Interviewer: The site on this ester cyclase from Acidimicrobiales is a stretch of hydrophobic strands bordered by charged side chains. How does a 66-residue minibinder cover the one while accommodating the other?

The target sequence is: MSSNDSDKIRLVEEHYQSFWHGNLDDFDQQLSPDFVDESAPPGARQGPLGVKEWAAVARSVFSPMAVTIDDAMVADNVVVVHARWRGRQVVEFMGRQPADGDITFGGIVVWQFGDDGRIARRTAFFDPQTAMKVVPA

The starting binder is: QRLSARDAFLRILKRYYKRQPGHSEESKEFYLQFLADFLESDRKQYGDDDLIELLLNEFKDFLKEF

Folding the sequences together gives this model.
């Protein structure tokens, strides 16, 4: 793995940390101005402003939330990660009520980098066997 | 040569599946569909690729090992 490959994986990790810690101004340096989230909720604005808006909503629904990257592979300008989320849903969202306990889910996320070295595109594929299940106490 | 995003996705998926504690026929169907969904999404974004069917067949062959 080249140093440029390690830098890409680190940027994805930093973006996840900025997202869930609420450091939303970091997105302007992490995401390209023309950033596209192919997996964004219906009606979401595209670009870094849209991600900031979504992060504010997501953090109000899921508090706290931690993201772990379990595996990653770089192919040219793309980083593919296997990631897990673990946290707590604290308000109703998309018809789902808060559970009594932590929730966890996982998936494979494809991050594409632009020529400016910033993240330009995200597409997420969540594992149906782990999606939104409650962790036993 | 250079590793494509489609091949990288498949390699990550294989590594993830191999590490699972169990390998039911139901799970094989789920992860084959998971790969198919990714490849269709990627085809829509970046165009057709003669390798898509080969990648599906490669994963089908991989699943036979379990």
């Amino acid at each position: 793995m080249s140093s440029n490959d390690s830098d890409k994986i680190r940027l994805v990790e930093e973006h996840y940390q900025s997202f869930w810690h609420g450091n939303l101004d970091d997105f302007d340096q992490q995401l390209s101005p023309d950033f596209v989230d192919e997996s964004a909720p219906p009606g979401a604005r595209q670009g870094p402003l849209g991600v900031k808006e979504w992060a504010a909503v997501a953090r109000s629904v899921f508090s706290p939330m931690a993201v772990t990257i379990d595996d990653a592979m770089v192919a040219d300008n793309v980083v593919v990660v296997h990631a897990r989320w673990r946290g707590r849903q604290v308000v109703e969202f998309m018809g789902r009520q808060p559970a009594d306990g932590d929730i966890t889910f996982g998936g494979i996320v494809v991050w594409q980098f632009g020529d400016d070295g910033r993240i330009a595109r995200r597409t997420a594929f969540f594992d149906p066997q782990t999606a939104m299940k409650v962790v036993p106490a | 040569q250079r590793l494509s995003a489609r091949d990288a996705f498949l390699r990550i998926l294989k590594r993830y599946y191999k590490r699972q504690p169990g390998h039911s026929e139901e799970s094989k169907e789920f992860y084959l569909q998971f790969l198919a969904d990714f490849l269709e999404s990627d085809r829509k974004q970046y165009g057709d690729d003669d390798l898509i069917e080969l990648l599906l067949n490669e994963f089908k062959d991989f699943l036979k090992e379990f």

Designer: It lays two helices across the site. All structures and outcomes here are computed rather than measured, with binding changes reflecting how a model rates each variant's interface.

Interviewer: The first round mutates the binder's first helix with Phe9Gln/Ile12Val/Tyr16Gln. Phe9 touches target Ile108, Val110 and Phe125, Ile12 spans target Asp71 to Met73, Val80 and Ile108, and Tyr16 contacts target His82 and Asp127. What happens to binding?

Designer: Predicted binding is severely impaired, and no reliable pose emerges. Removing so much hydrophobic surface probably hurts, though no single mutation can be blamed. The starting design remains the parent sequence.

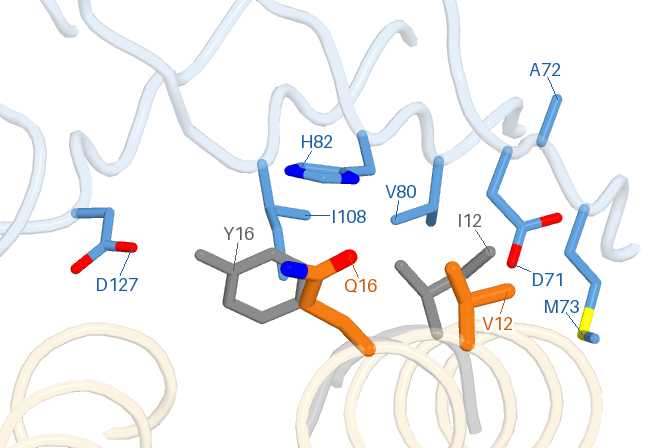
Tyr16Gln and Ile12Val, overlaid on the earlier pose near target Met73, His82 and Asp127, with old side chains gray, new ones orange and target residues blue. Only one of the repeated predictions is pictured each time, with dashes for its possible hydrogen bonds; the text follows the consensus of the predictions, so the two can differ.

Interviewer: What is your verdict on Arg2Lys/Ser4Lys/Arg11Lys? In that helix, Arg2 has no stable contact, Ser4 grazes target Ala75, and Arg11 rests on target Met73.

Designer: Strongly unfavourable in the prediction. Yet Lys4 gains a salt bridge to target Asp76, Lys11 keeps Met73, and Lys2 stays free. The contacts don't explain the drop.

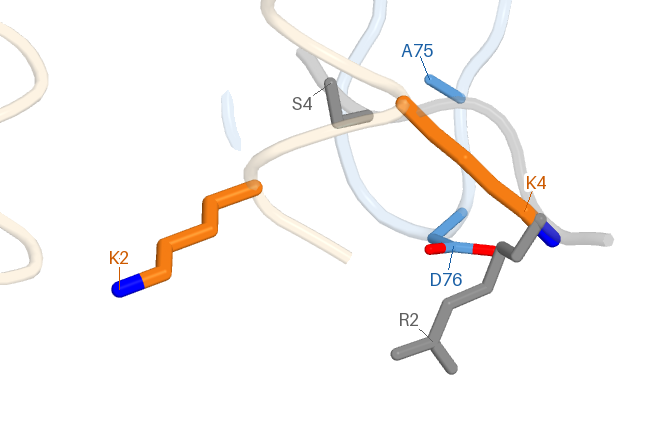
Ser4Lys and Arg2Lys, with target Ala75 and Asp76.

Interviewer: How does affinity change with Leu13Phe/Arg15His? Leu13 touches target Ile108, and Arg15 forms a salt bridge with target Asp71.

Designer: Predicted affinity falls sharply. Phe13 still meets Ile108, but His15 hardly reaches Asp71, and binder Arg19 switches from Asp71 to Asp70. Lost charge pairing may contribute, as may the bulkier ring, since binder Phe34 also leaves Ile108.

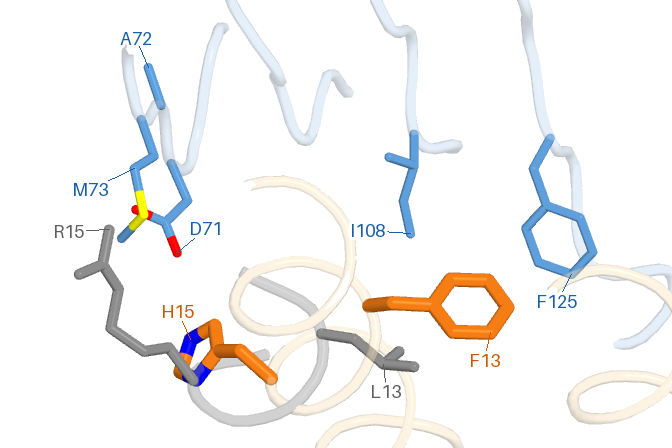
Arg15His and Leu13Phe, with target Asp71, Met73 and Ile108.

Interviewer: Ile12Arg/Phe30His/Asp37Glu changes the central isoleucine and two second-helix residues: Phe30, against target Gln129, and Asp37, brushing target Phe125. What does it do?

Designer: It greatly weakens predicted binding and leaves no dependable pose. Forcing a charged arginine among the target's hydrophobic side chains is the likeliest problem.

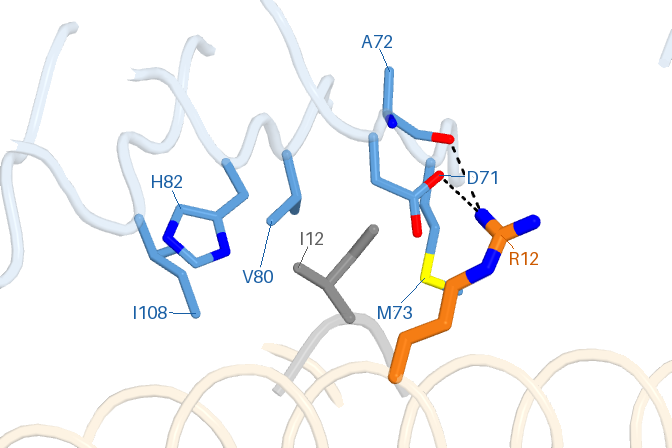
Ile12Arg, with target Met73, Val80 and Ile108.

Interviewer: How do you judge Gln1Ser/Ala5Val? Gln1 is free at the binder's tip, and Ala5 sits on target Val78.

Designer: Favourable; predicted binding goes up, and this becomes the parent sequence. Ser1 makes a backbone hydrogen bond to target Asp76, and Val5 brings more hydrophobic bulk to Val78. Either could help, despite binder Arg19 losing its salt bridge.

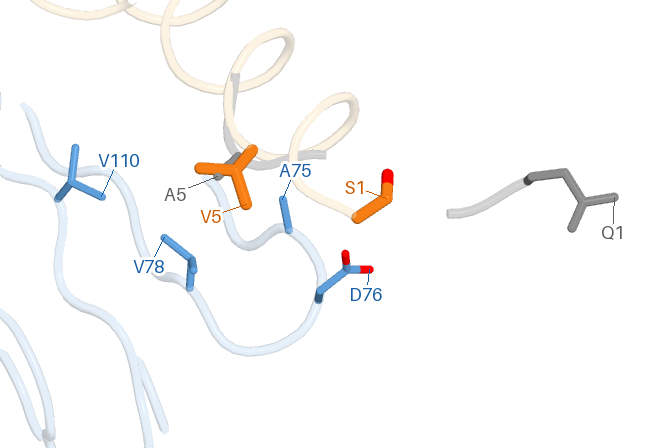
Ala5Val and Gln1Ser, with target Ala75, Asp76 and Val78.

Interviewer: Next is Ser4Glu/Tyr16Met/Phe34Met. Ser4 now hydrogen-bonds to target Asp76 and Tyr16 to target Asp127, while Phe34 covers target Ile108 and Phe125 through Pro128. Where does affinity go?

Designer: Predicted affinity rises, so these mutations join the parent sequence. Met16 contacts target His82, Ile108 and Asp127, and Met34 keeps Ile108, Phe125 and Asp127. Flexible methionines may fit better than rigid rings, even with Glu4 close to the like-charged Asp76, but the three effects can't be separated.

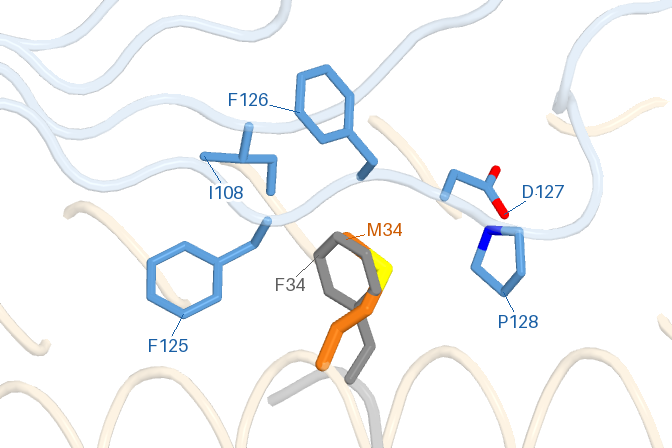
Phe34Met, with target Ile108, Phe125 and Asp127.

Interviewer: Explain the effect of Phe30His/Tyr31Phe. Phe30 lies on target Pro128 and Gln129, and Tyr31 hydrogen-bonds to target Asp127.

Designer: Predicted binding is essentially unchanged, so the parent sequence stays. His30 keeps both contacts, while Phe31, lacking the hydroxyl, only skims Asp127. A new hydrogen bond from binder Ser27 to target Gln129 may compensate.

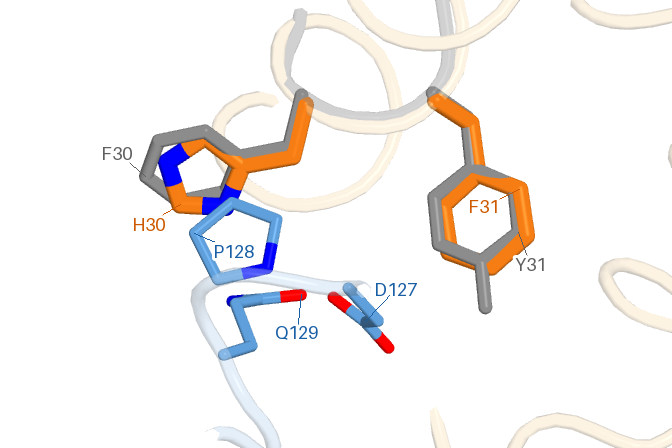
Phe30His and Tyr31Phe, with target Asp127, Pro128 and Gln129.

Interviewer: And your verdict on Phe30Glu/Gln45Arg/Leu55Phe? Besides Phe30 on Pro128 and Gln129, it changes Gln45, against target Arg121, and Leu55, off the interface in the third helix.

Designer: Neutral; predicted binding is flat. Glu30 keeps Pro128 and hydrogen-bonds to Gln129, and Phe55 makes no contact. Arg45 pairs with target Glu38 but sits near Arg121, so attraction and repulsion may cancel.

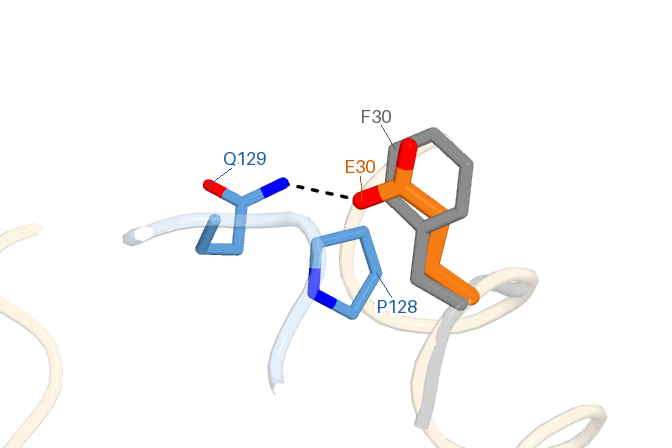
Phe30Glu, with target Pro128 and Gln129.

Interviewer: What about affinity with Leu3Tyr/Gln45Arg, combining that mutation beside target Arg121 with one at a first-helix residue that touches no target?

Designer: Predicted affinity holds steady. Tyr3 finds no partner, and Arg45 again meets both target charges, apparently for no net gain.

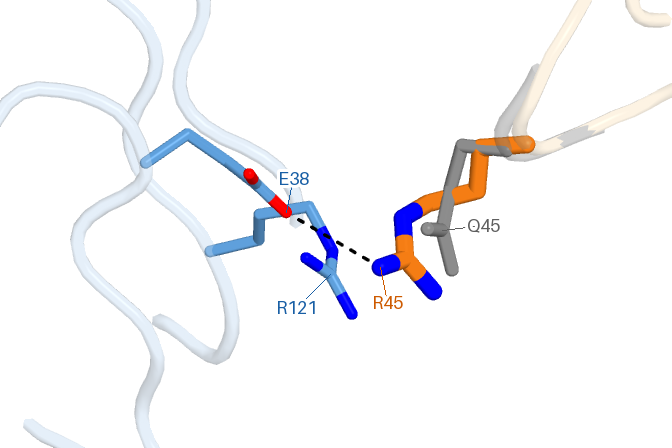
Gln45Arg, with target Glu38 and Arg121.

Interviewer: Phe30Glu/Ser41Asn/Gln45Arg repeats two mutations and alters Ser41, which grazes target Thr123 and Phe125. What does that do?

Designer: It leaves predicted binding about level. Asn41 rests on Phe125, while Glu30 loses contact and Arg45 lacks its salt bridge. These edge positions seem to contribute little.

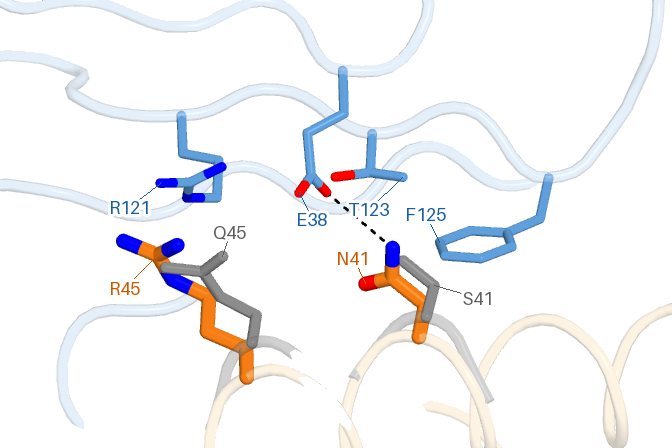
Gln45Arg and Ser41Asn, with target Glu38, Arg121 and Phe125.

Interviewer: How would you rate Arg2Tyr/Arg19Trp/Gln20Glu? Arg2 now hydrogen-bonds to target Gln112, Arg19 brushes target Asp70 and His82, and Gln20, in a loop, brushes target Asp127 and Gln129.

Designer: Unfavourable; predicted binding goes down. None of the replacements holds a contact, and binder Val5, Met16 and Phe30 each lose one. Making the binder more negative beside an acidic surface may be the cost.

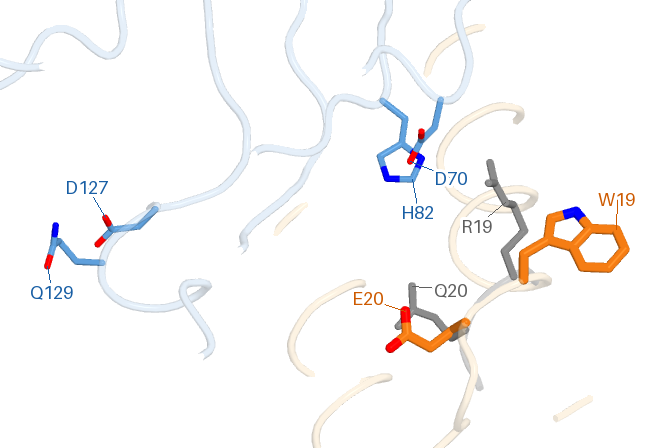
Arg19Trp and Gln20Glu, with target Asp70, His82 and Asp127.

Interviewer: Describe the affinity change for Ser41Asn/Ile52Leu. Ser41 has those light contacts with Thr123 and Phe125, and third-helix Ile52 has none.

Designer: Predicted affinity hardly moves. Asn41 touches Phe125 and hydrogen-bonds to target Glu38, and Leu52 stays off the interface. Exposed hydrogen bonds compete with water, which may explain the lack of gain.

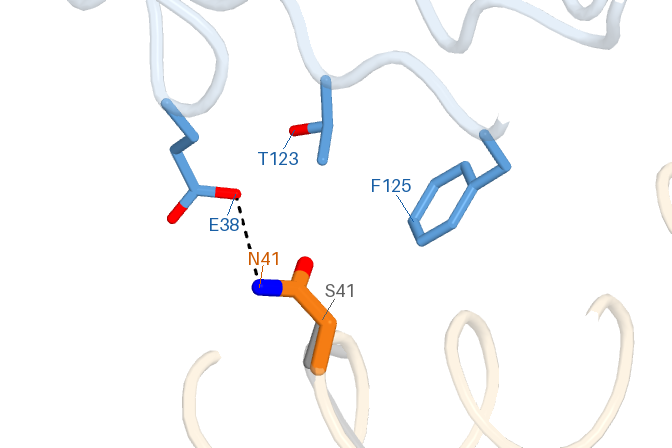
Ser41Asn, with target Glu38, Thr123 and Phe125.

Interviewer: What does Ala8Tyr/Ile12Val/Tyr46Leu do? Ala8 sits on target Met73, Ile12 fills the centre beside it, and Tyr46 hydrogen-bonds to target Gln112.

Designer: It badly impairs predicted binding. Tyr8 reaches target Asp71, Ala72, Met73 and Val80, all former partners of Ile12, while Val12 touches His82 and Ile108. Leu46 loses contact. Crowding by the new ring or the missing hydrogen bond could be responsible.

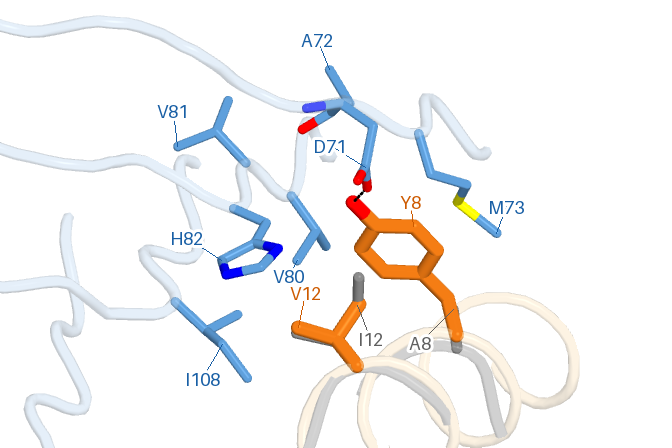
Ile12Val and Ala8Tyr near target Asp71, Met73 and Val80, with the old binder overlaid on the new pose.

Interviewer: Your verdict on Ile12Thr/Gln45Arg, changing that central contact and the one with target Arg121?

Designer: Neutral in the prediction. Thr12 touches target Val80, His82 and Ile108, binder Arg15 picks up Met73, and Arg45 again sits between opposite charges. Threonine's branched shape may preserve enough of the fit.

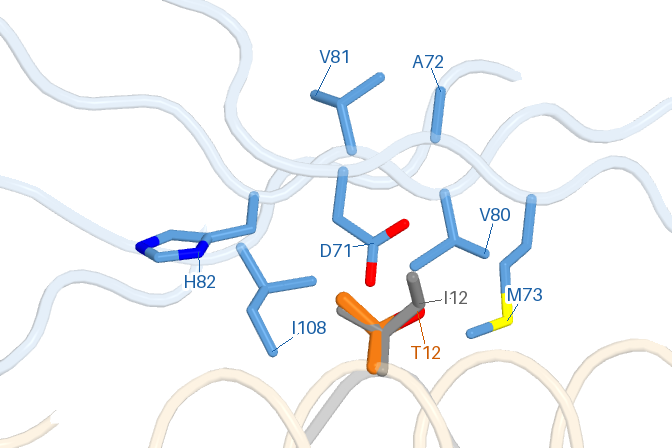
Ile12Thr, with target Val80, His82 and Ile108.

Interviewer: How does affinity respond to Val5Thr/Gln45Glu? Val5 contacts target Ala75 and Val78, and Gln45 still leans on Arg121.

Designer: Predicted affinity stays much the same. Thr5 makes only glancing contacts, and binder Arg2 loses its hydrogen bond, but Glu45 forms a salt bridge with Arg121. The gain may offset the losses.

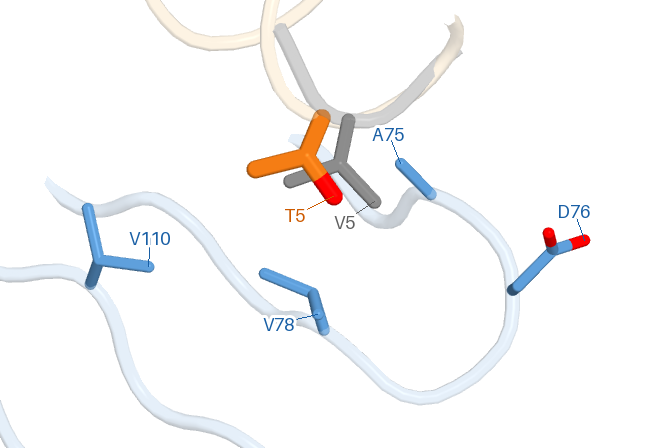
Val5Thr, with target Ala75 and Val78.

Interviewer: Consider Ala8Asn/Phe9Leu/Met34Glu. Ala8 touches target Met73, while Phe9 and Met34 share target Ile108 and Phe125. What happens?

Designer: Predicted binding weakens, and the pose shifts. Asn8 only grazes target Ala75, Leu9 keeps just Val110, and Glu34 just Phe125. Neither of those two now covers Ile108, suggesting that this patch needs substantial nonpolar side chains.

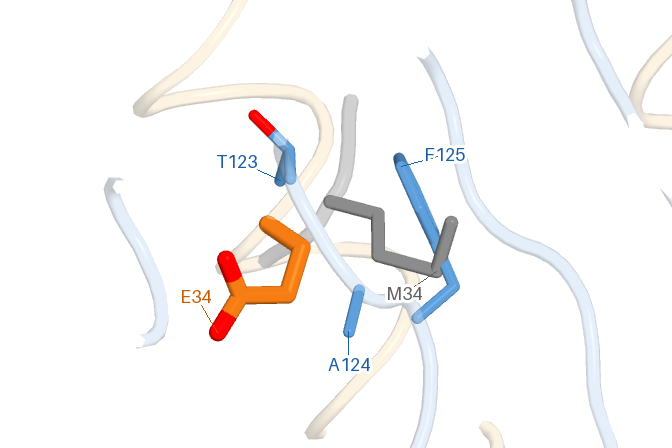
Met34Glu near target Thr123 and Phe125, with the old binder overlaid on the new pose.

Interviewer: How do you judge Glu4Lys/Ile12Val/Arg19Ala? Glu4 is near target Asp76, Ile12 is central, and Arg19 skims target Asp70 and His82.

Designer: Neutral; predicted binding is level. Lys4 only brushes Ala75 and Asp76, Val12 holds target Val80 and Ile108, and Ala19 makes no contact. Valine is tolerated here, so the earlier drops involving it probably owe more to the accompanying mutations.

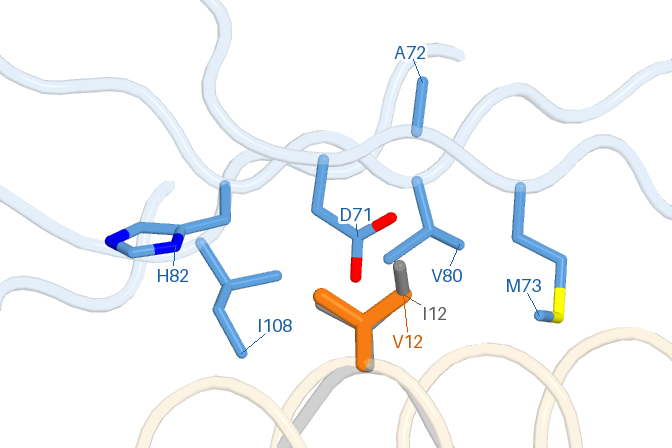
Ile12Val, with target Met73, Val80 and Ile108.

Interviewer: What of affinity with Arg2Thr/Phe9Tyr/Ile12Ser? Arg2 bonds to target Gln112, and Phe9 and Ile12 flank target Ile108.

Designer: Predicted affinity falls steeply, with no trustworthy pose. Two new hydroxyls in the hydrophobic centre, one on a much smaller side chain, are a plausible cause.

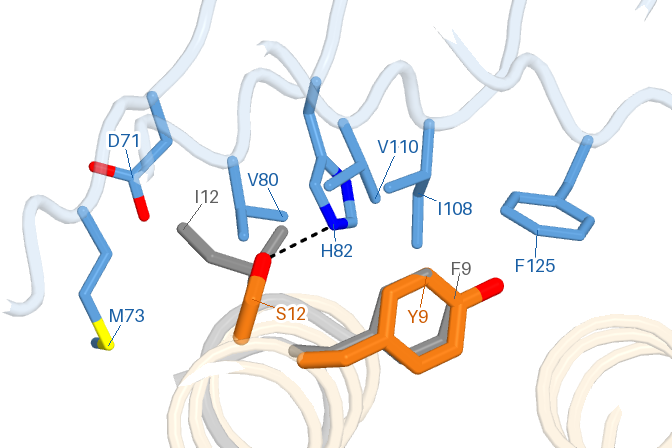
Ile12Ser and Phe9Tyr, with target Val80, Ile108, Val110 and Phe125.

Interviewer: Explain what Val5Ser/Arg15Val/Tyr46Pro does. Those residues meet target Ala75 and Val78, Asp71, and Gln112, respectively.

Designer: It greatly impairs predicted binding, and the model cannot place the binder reliably. The mutations remove hydrophobic bulk, a charge and a hydrogen-bonding group together, and proline may also distort the second helix.

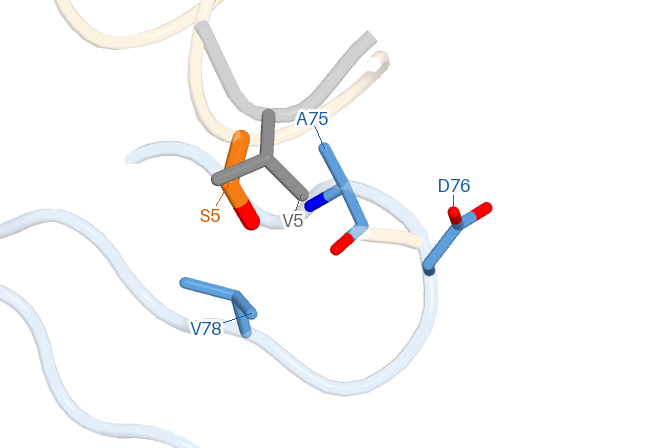
Val5Ser, overlaid on the earlier pose near target Ala75, Asp76 and Val78.

Interviewer: Which design comes out best overall?

Designer: The parent sequence carrying Gln1Ser/Ser4Glu/Ala5Val/Tyr16Met/Phe34Met. Its modelled interface is confident, and it is predicted to bind far better than the start.

Its sequence is: SRLEVRDAFLRILKRMYKRQPGHSEESKEFYLQMLADFLESDRKQYGDDDLIELLLNEFKDFLKEF

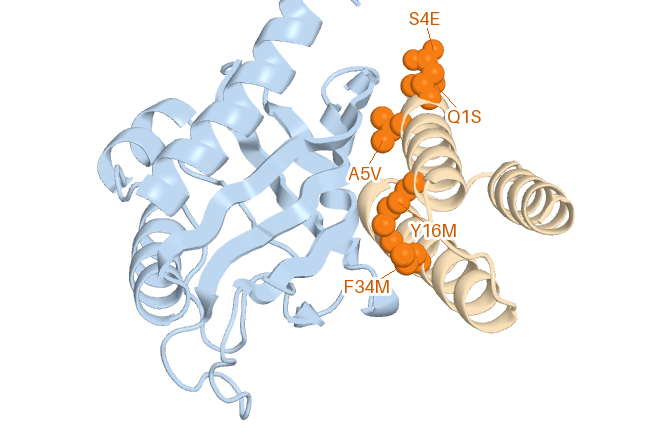
The final complex, with the target pale blue, the binder pale orange and side chains that differ from the start as orange spheres.

Interviewer: So what does this target want from a binder?

Designer: The predictions favour nonpolar cover over the target's strands. That means binder Phe9 and Phe38 on target Val110 and Phe125, Met16 and Met34 around target Ile108, Val5 on target Val78, and small Ala8 on target Met73. Binder position 12 suits a branched side chain: isoleucine, with valine or threonine tolerated.

At the border, they favour keeping binder Arg15 against target Asp71 and Tyr46 against target Gln112, while binder positions 30, 41 and 45 accept varied polar residues. They disfavour combinations that replace Phe9, crowd position 8, put arginine or serine at 12, or bring charge to 34. Because mutations always come in groups, each of these individual preferences remains an inference.